Q: One tyrosine stands out on the target, the only aromatic residue in a patch rich in leucine. What protein is this?

A: It is a nonstructural protein, or possibly one domain of it. All structures and binding effects described here are computed predictions, not measurements.

Q: The target sequence is: MKLVLCTVKDRAADAFGRPMFVPSVGVAIRSFSDEVNRADNDNQLYNHPDDFDLYELGEFDDNTGLFALHEIPKLLSLGKQVKIPKE

The starting minibinder, 80 residues long, is: SEEERRKRILLTIIEENIAHIEAALAKRDGKSDEQKIRLFDGAIKETRMLLEEAREAGLEDAIAKAEELLAFAEELRRRV

The two are predicted to dock like this:
């Protein structure tokens, strides 16, 4: 199975967060969108969604043990795109 | 309208990705042929995806920029 290697970039700090392995891009995007919309005073993605973007870095094949990393980080989603506007 | 707002946001995403890809391509000197192939193929794939998104949303300026970047990346790839 190939696992997706992704990370959230903090644009304000110009820094990528710790990489994570997820089963799919769809899971990565859904988890990112859910976190952006989870109300919590300690949740920076909710409080500052414009600062955080989701990138795909590559894949890890658990059958071969090999990484396949992109030369260029791939933008999957932006916090401001997935933030649900208040009514 | 919400559609126009979402289009403007998407335009910003696409243009920013174009800039990131252009910056990566500008660092191609000194790379091995294998490193160049991975870089150029990645740039072509990313730019085609951005172009598809721009075309679907009718973002004319983004379409033009993505087409220009794609042609550039394809020329670099052809020369390797």

How do they fit together?

A: The starting binder has no reliable placement on the target, so its contacts are unknown. It serves as the working design until a candidate with substitutions in the binder outranks it.

Q: Should Ile9 to Phe, Glu16 to Arg and Ile21 to Glu, all in helix 1, be considered a gain-of-binding candidate?

A: No, it is predicted to lose binding. Its placement is also uncertain, so contacts cannot explain why.

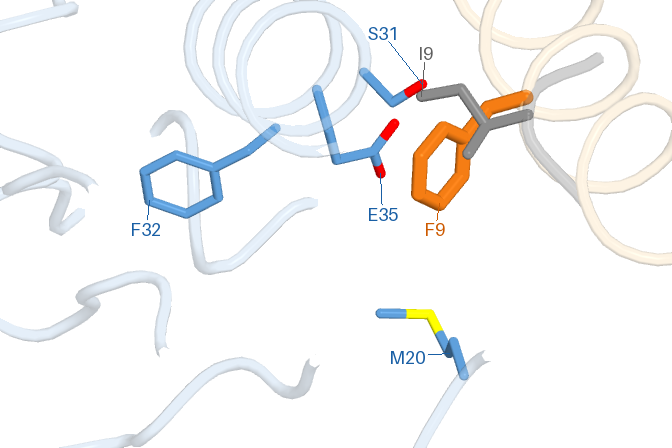
Ile9 to Phe with target Met20, Ser31, Phe32 and Glu35, showing the old side chain in gray (overlaid on the new pose), the new in orange and target residues in blue. These views use one predicted model apiece and draw its polar contacts as dashes; the discussion ignores those that don't recur across predictions.

Q: With Leu39 to Lys in helix 2, would the binder hold on more firmly?

A: No, less firmly in the prediction. A charge replaces a hydrophobic side chain, with no identifiable partner for either.

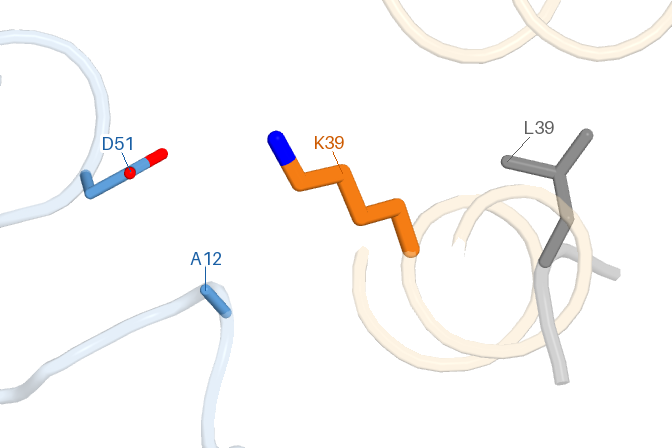
Leu39 to Lys, overlaid, with target Ala12 and Asp51.

Q: Where does Ile21 to Val in helix 1 stand relative to the working design?

A: Level in predicted binding. Trimming one carbon leaves the placement unresolved, and Ile21 stays.

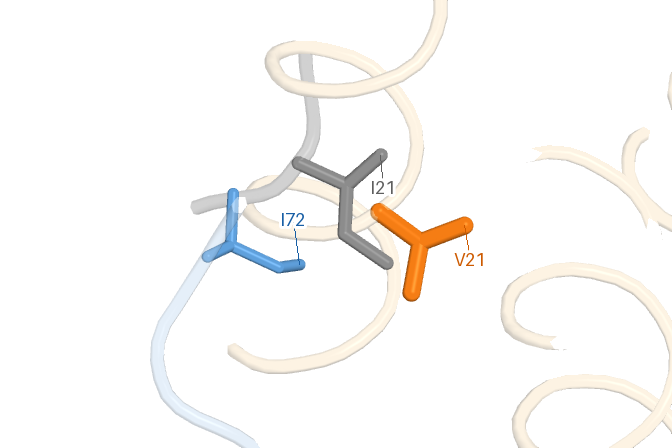
Ile21 to Val, with target Ile72.

Q: Do Ile13 to Ser and Asn17 to Ser in helix 1, with Leu39 to Tyr, weaken binding?

A: Yes, they are predicted to. No dependable contacts emerge, and the loss cannot be assigned to one substitution.

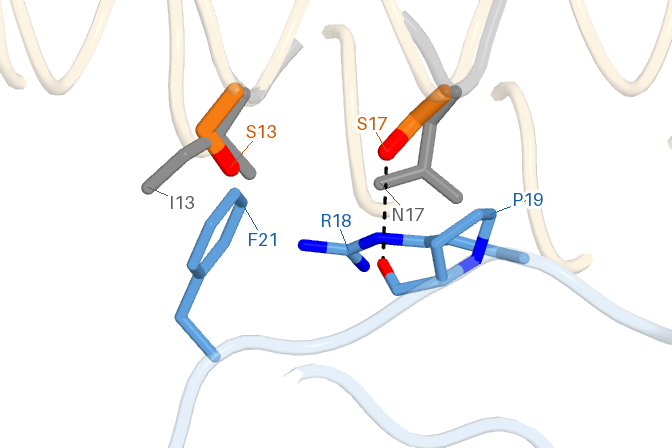
Ile13 to Ser and Asn17 to Ser, overlaid, with target Arg18, Pro19 and Phe21.

Q: Does Glu46 to Asp in helix 2 count as a gain?

A: No, the computed effect is neutral. The side chain shortens but keeps its charge, the pose remains doubtful, and Glu46 stays.

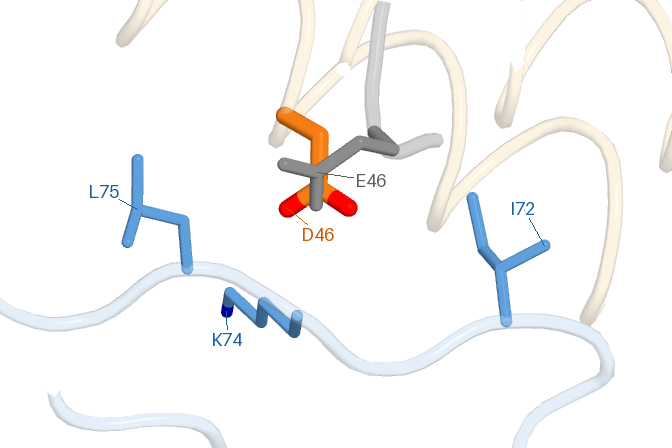
Glu46 to Asp, with target Ile72, Lys74 and Leu75.

Q: Would Asn17 to Met, plus Leu39 to Phe and Met49 to Ile in helix 2, give a firmer hold?

A: No, a looser one is expected. The set adds hydrophobic character without producing a well-defined interface.

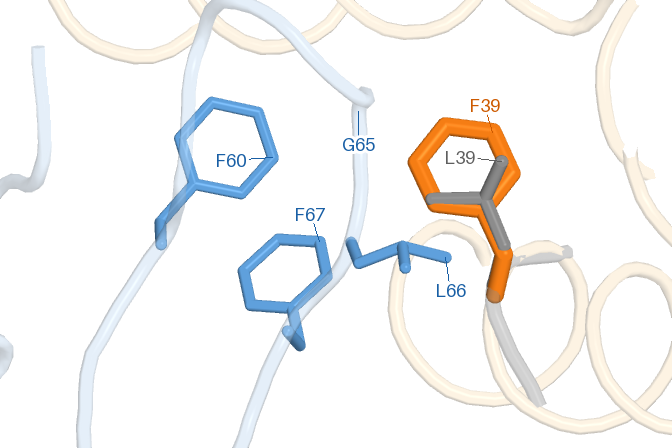
Leu39 to Phe, overlaid, with target Phe60, Leu66 and Phe67.

Q: Where does Thr12 to Arg in helix 1 stand?

A: About level with the working design in modelled binding. The added positive charge has no clear partner and is not carried forward.

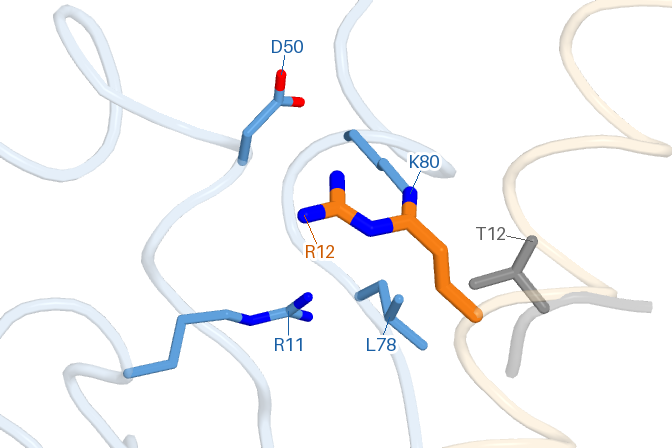
Thr12 to Arg, with target Arg11, Asp50, Leu78 and Lys80.

Q: Do Asn17 to Met and Ala24 to Tyr in helix 1, with Ala43 to Met in helix 2, weaken binding?

A: Yes, according to the prediction. Both alanines become much bulkier, but the pose is too uncertain to show whether crowding matters.

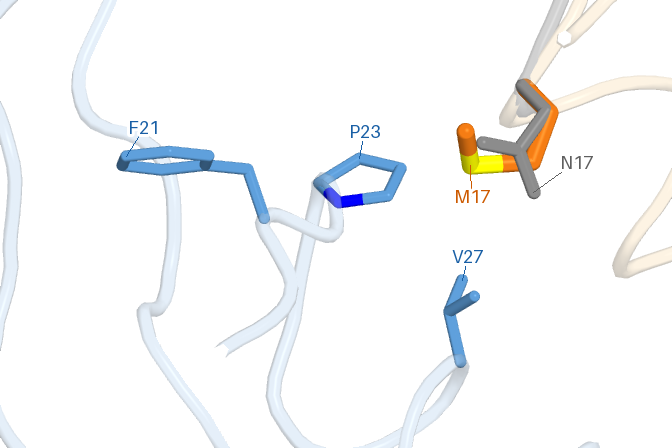
Asn17 to Met, overlaid, with target Phe21, Pro23 and Val27.

Q: Is Glu16 to Trp a gain-of-binding substitution?

A: No, computed binding falls. A large aromatic replaces an acid, and there are no trustworthy contacts to account for the loss.

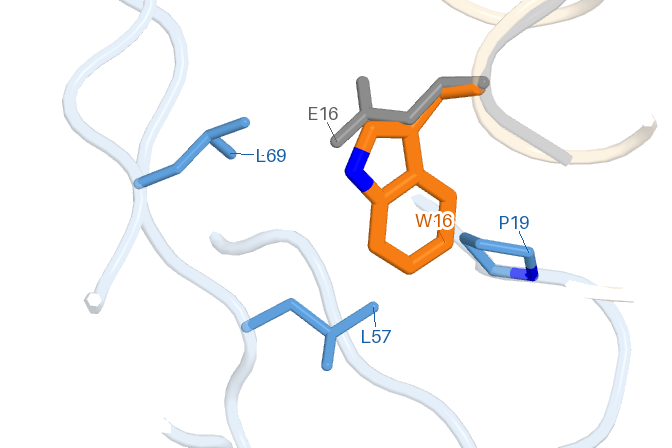
Glu16 to Trp, overlaid, with target Pro19, Leu57 and Leu69.

Q: Would the binder grip more firmly with Ile9 to Glu, Glu46 to Phe and, in a loop, Lys31 to Asp?

A: No, it is predicted to grip less firmly. All three alter charge, and their effects cannot be separated in this poorly placed candidate.

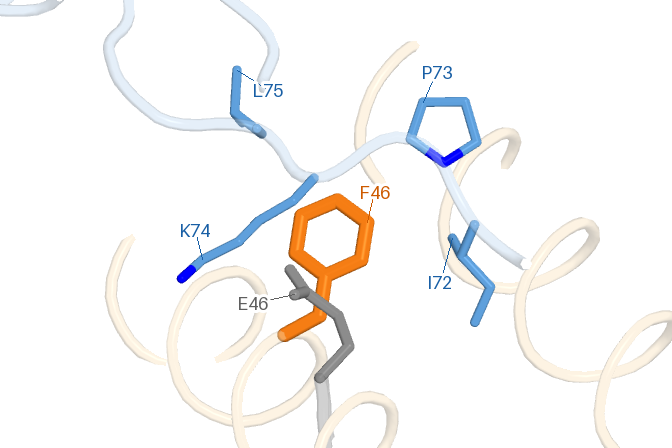
Glu46 to Phe, with target Ile72, Pro73, Lys74 and Leu75.

Q: How does Arg6 to His in helix 1, with Ile9 to Thr and Glu46 to Leu, compare with the working design?

A: Predicted binding is about equal, and the placement stays ambiguous. Opposing effects could be cancelling, and none of the three is kept.

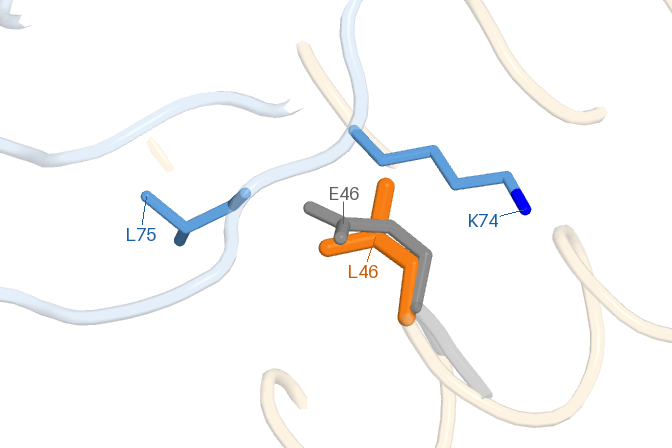
Glu46 to Leu, overlaid, with target Lys74 and Leu75.

Q: Does Ile13 to Tyr weaken binding?

A: Yes, in the model it does. A phenol ring replaces a branched aliphatic side chain, though the structural reason for the loss is unclear.

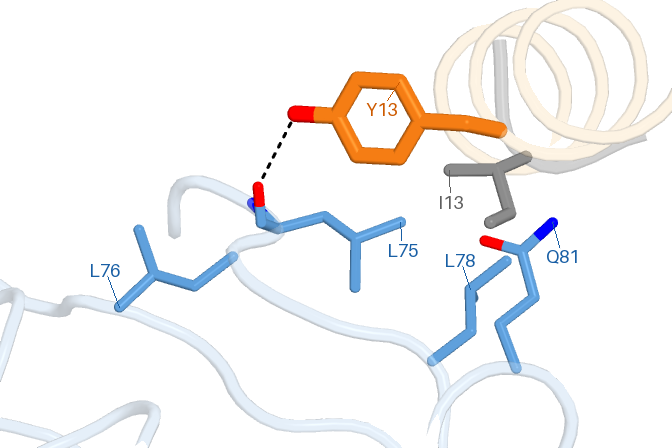
Ile13 to Tyr, with target Leu75, Leu76, Leu78 and Gln81.

Q: Should Arg6 to Ser, Ile13 to Phe and Ala43 to Lys be considered a gain?

A: No, a loss is predicted, again without a settled pose. That echoes the other aromatic at binder position 13, but the accompanying substitutions could be responsible.

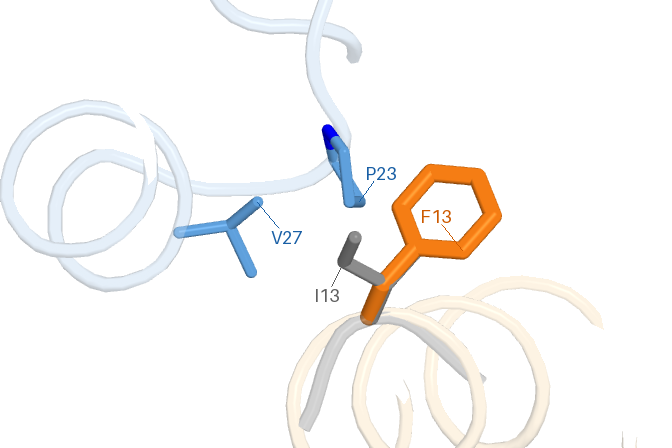
Ile13 to Phe, overlaid, with target Pro23 and Val27.

Q: Would Asn17 to Tyr hold the target more firmly?

A: No, less firmly as modelled. Every candidate replacing Asn17 so far falls behind, which hints that the small amide is useful, although no reliable contacts show why.

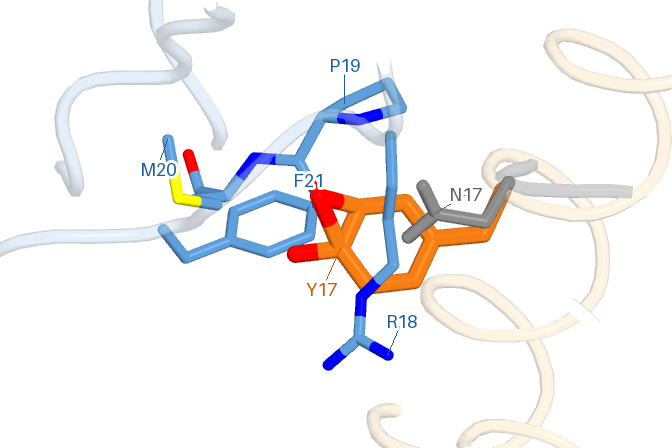
Asn17 to Tyr, overlaid, with target Arg18, Pro19, Met20 and Phe21.

Q: Where does Glu16 to Tyr stand?

A: In predicted binding it is behind the working design, which is still the starting sequence. Like tryptophan here, tyrosine yields no convincing placement.

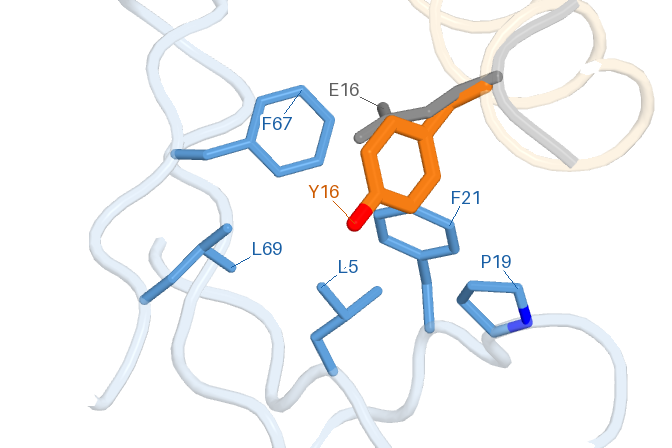
Glu16 to Tyr, overlaid, with target Pro19, Phe21, Phe67 and Leu69.

Q: Does His20 to Arg, at a helix 1 position with no established contacts, weaken binding?

A: No, it is predicted to strengthen it greatly, and this becomes the working design. The binder now has a defined pose. Its Arg20 lies against target Tyr55 and hydrogen bonds to both that tyrosine and the backbone of target Pro73.

Arginine's reach and flat, hydrogen-donating tip probably anchor the helix in a way the shorter histidine cannot. That apparently outweighs the nearby positive charge of target Lys9.

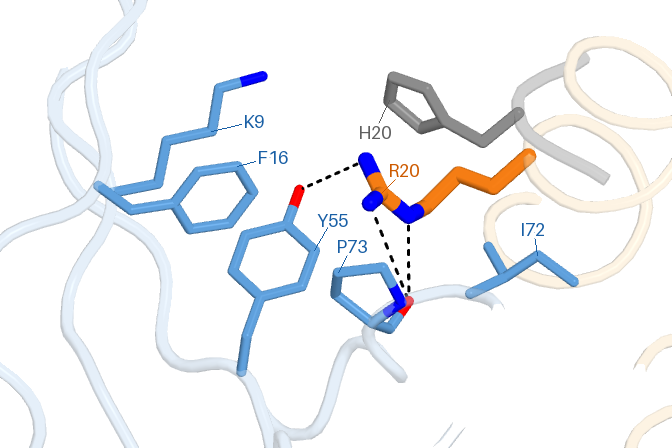
His20 to Arg, with target Lys9, Phe16, Tyr55, Ile72 and Pro73.

Q: On this working design, is Glu46 to Phe alone a gain-of-binding substitution?

A: Binder Glu46 rests against target His70 and Ile72 and hydrogen bonds to the backbone of target Glu71 and Ile72. Replacing it brings a predicted gain, and Phe46 joins Arg20 in the working design.

The ring sits against target Ile72 and Lys74. The glutamate's hydrogen bonds go, as does packing between binder Asn17 and target Lys74, but covering the isoleucine and the lysine's hydrocarbon stem plausibly repays that cost. The earlier candidates with Phe or Leu here lack Arg20 and carry other substitutions, so the benefit may depend on an already anchored binder.

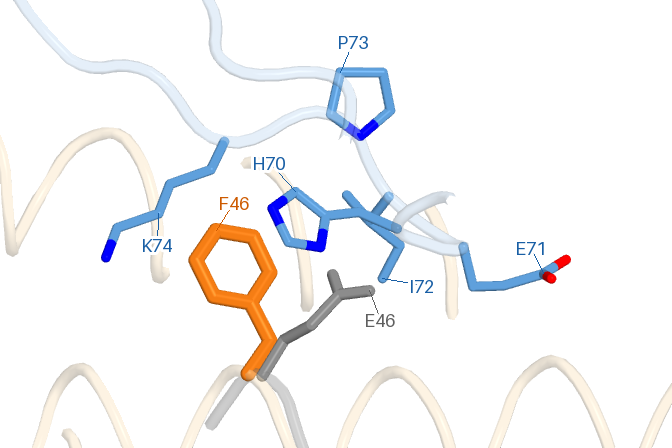
Glu46 to Phe, with target His70, Glu71, Ile72, Pro73 and Lys74.

Q: Would Ile9 to Gln, Glu16 to Leu and Met49 to Glu make the hold firmer?

A: Beforehand, binder Ile9 touches target Gln81, binder Glu16 lies against target Leu75 and Leu78, and binder Met49 has no consistent partner. With the substitutions, the predicted hold is firmer, and all three are kept.

Gln9 still touches target Gln81 and adds a hydrogen bond to its backbone. Leu16 meets the same target leucines, likely a better match for them than an acid. Glu49 forms a salt bridge with target Lys74. Elsewhere, binder Thr12 loses contact with target Gln81, and binder Arg20 is no longer close to target Lys9. Any of the substitutions could contribute, since none is tested alone.

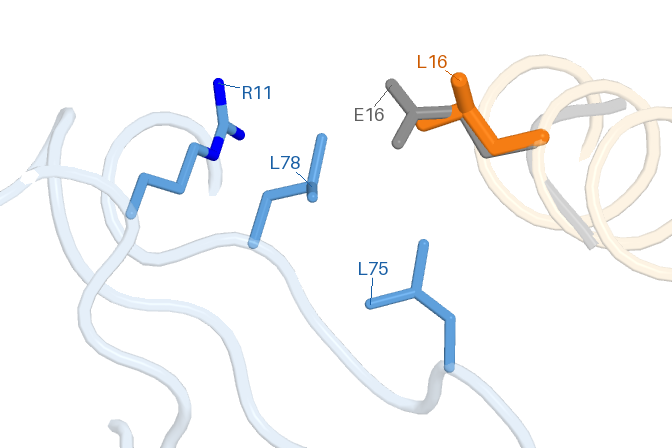
Glu16 to Leu, with target Arg11, Leu75 and Leu78.

Q: Which design is best overall?

A: This one, carrying Gln9, Leu16, Arg20, Phe46 and Glu49. It is predicted to bind far better than the start, with a confidently modelled interface.

Its sequence is: SEEERRKRQLLTIIELNIARIEAALAKRDGKSDEQKIRLFDGAIKFTRELLEEAREAGLEDAIAKAEELLAFAEELRRRV

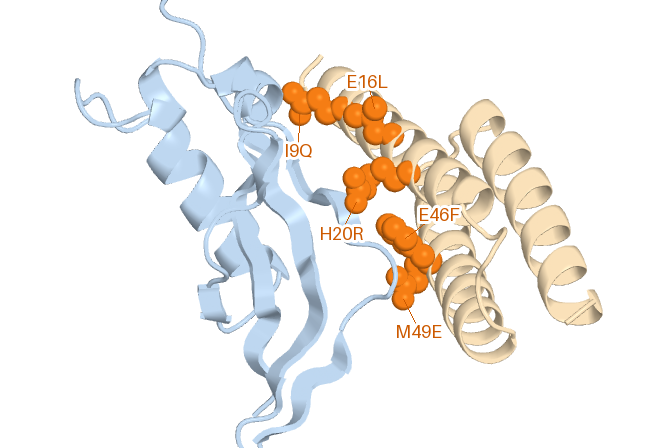
The whole final complex, with the target pale blue, the binder pale orange and side chains that differ from the start as orange spheres.

Q: What does this target want from a binder?

A: The predictions favor, above all, arginine at binder position 20, which in the final complex rests on target Tyr55 and hydrogen bonds to the backbone of target Pro73. They also favor hydrophobic cover nearby. Binder Ile13 and Leu16 meet target Leu75 and Leu78, while binder Ile21, Ala24 and Phe46 gather around target Ile72.

Polar side chains fit where they have specific partners: the amides of binder Asn17 and Gln9 at the backbone of target Leu75 and Gln81, respectively, and binder Glu49 opposite target Lys74. Only Arg20 and Phe46 have gains isolated by single substitutions.

The predictions disfavor tyrosine at binder positions 13, 16 and 17, tryptophan at 16 and lysine at 39. Those warnings come from candidates without a settled pose, so they may not all carry over to the anchored binder.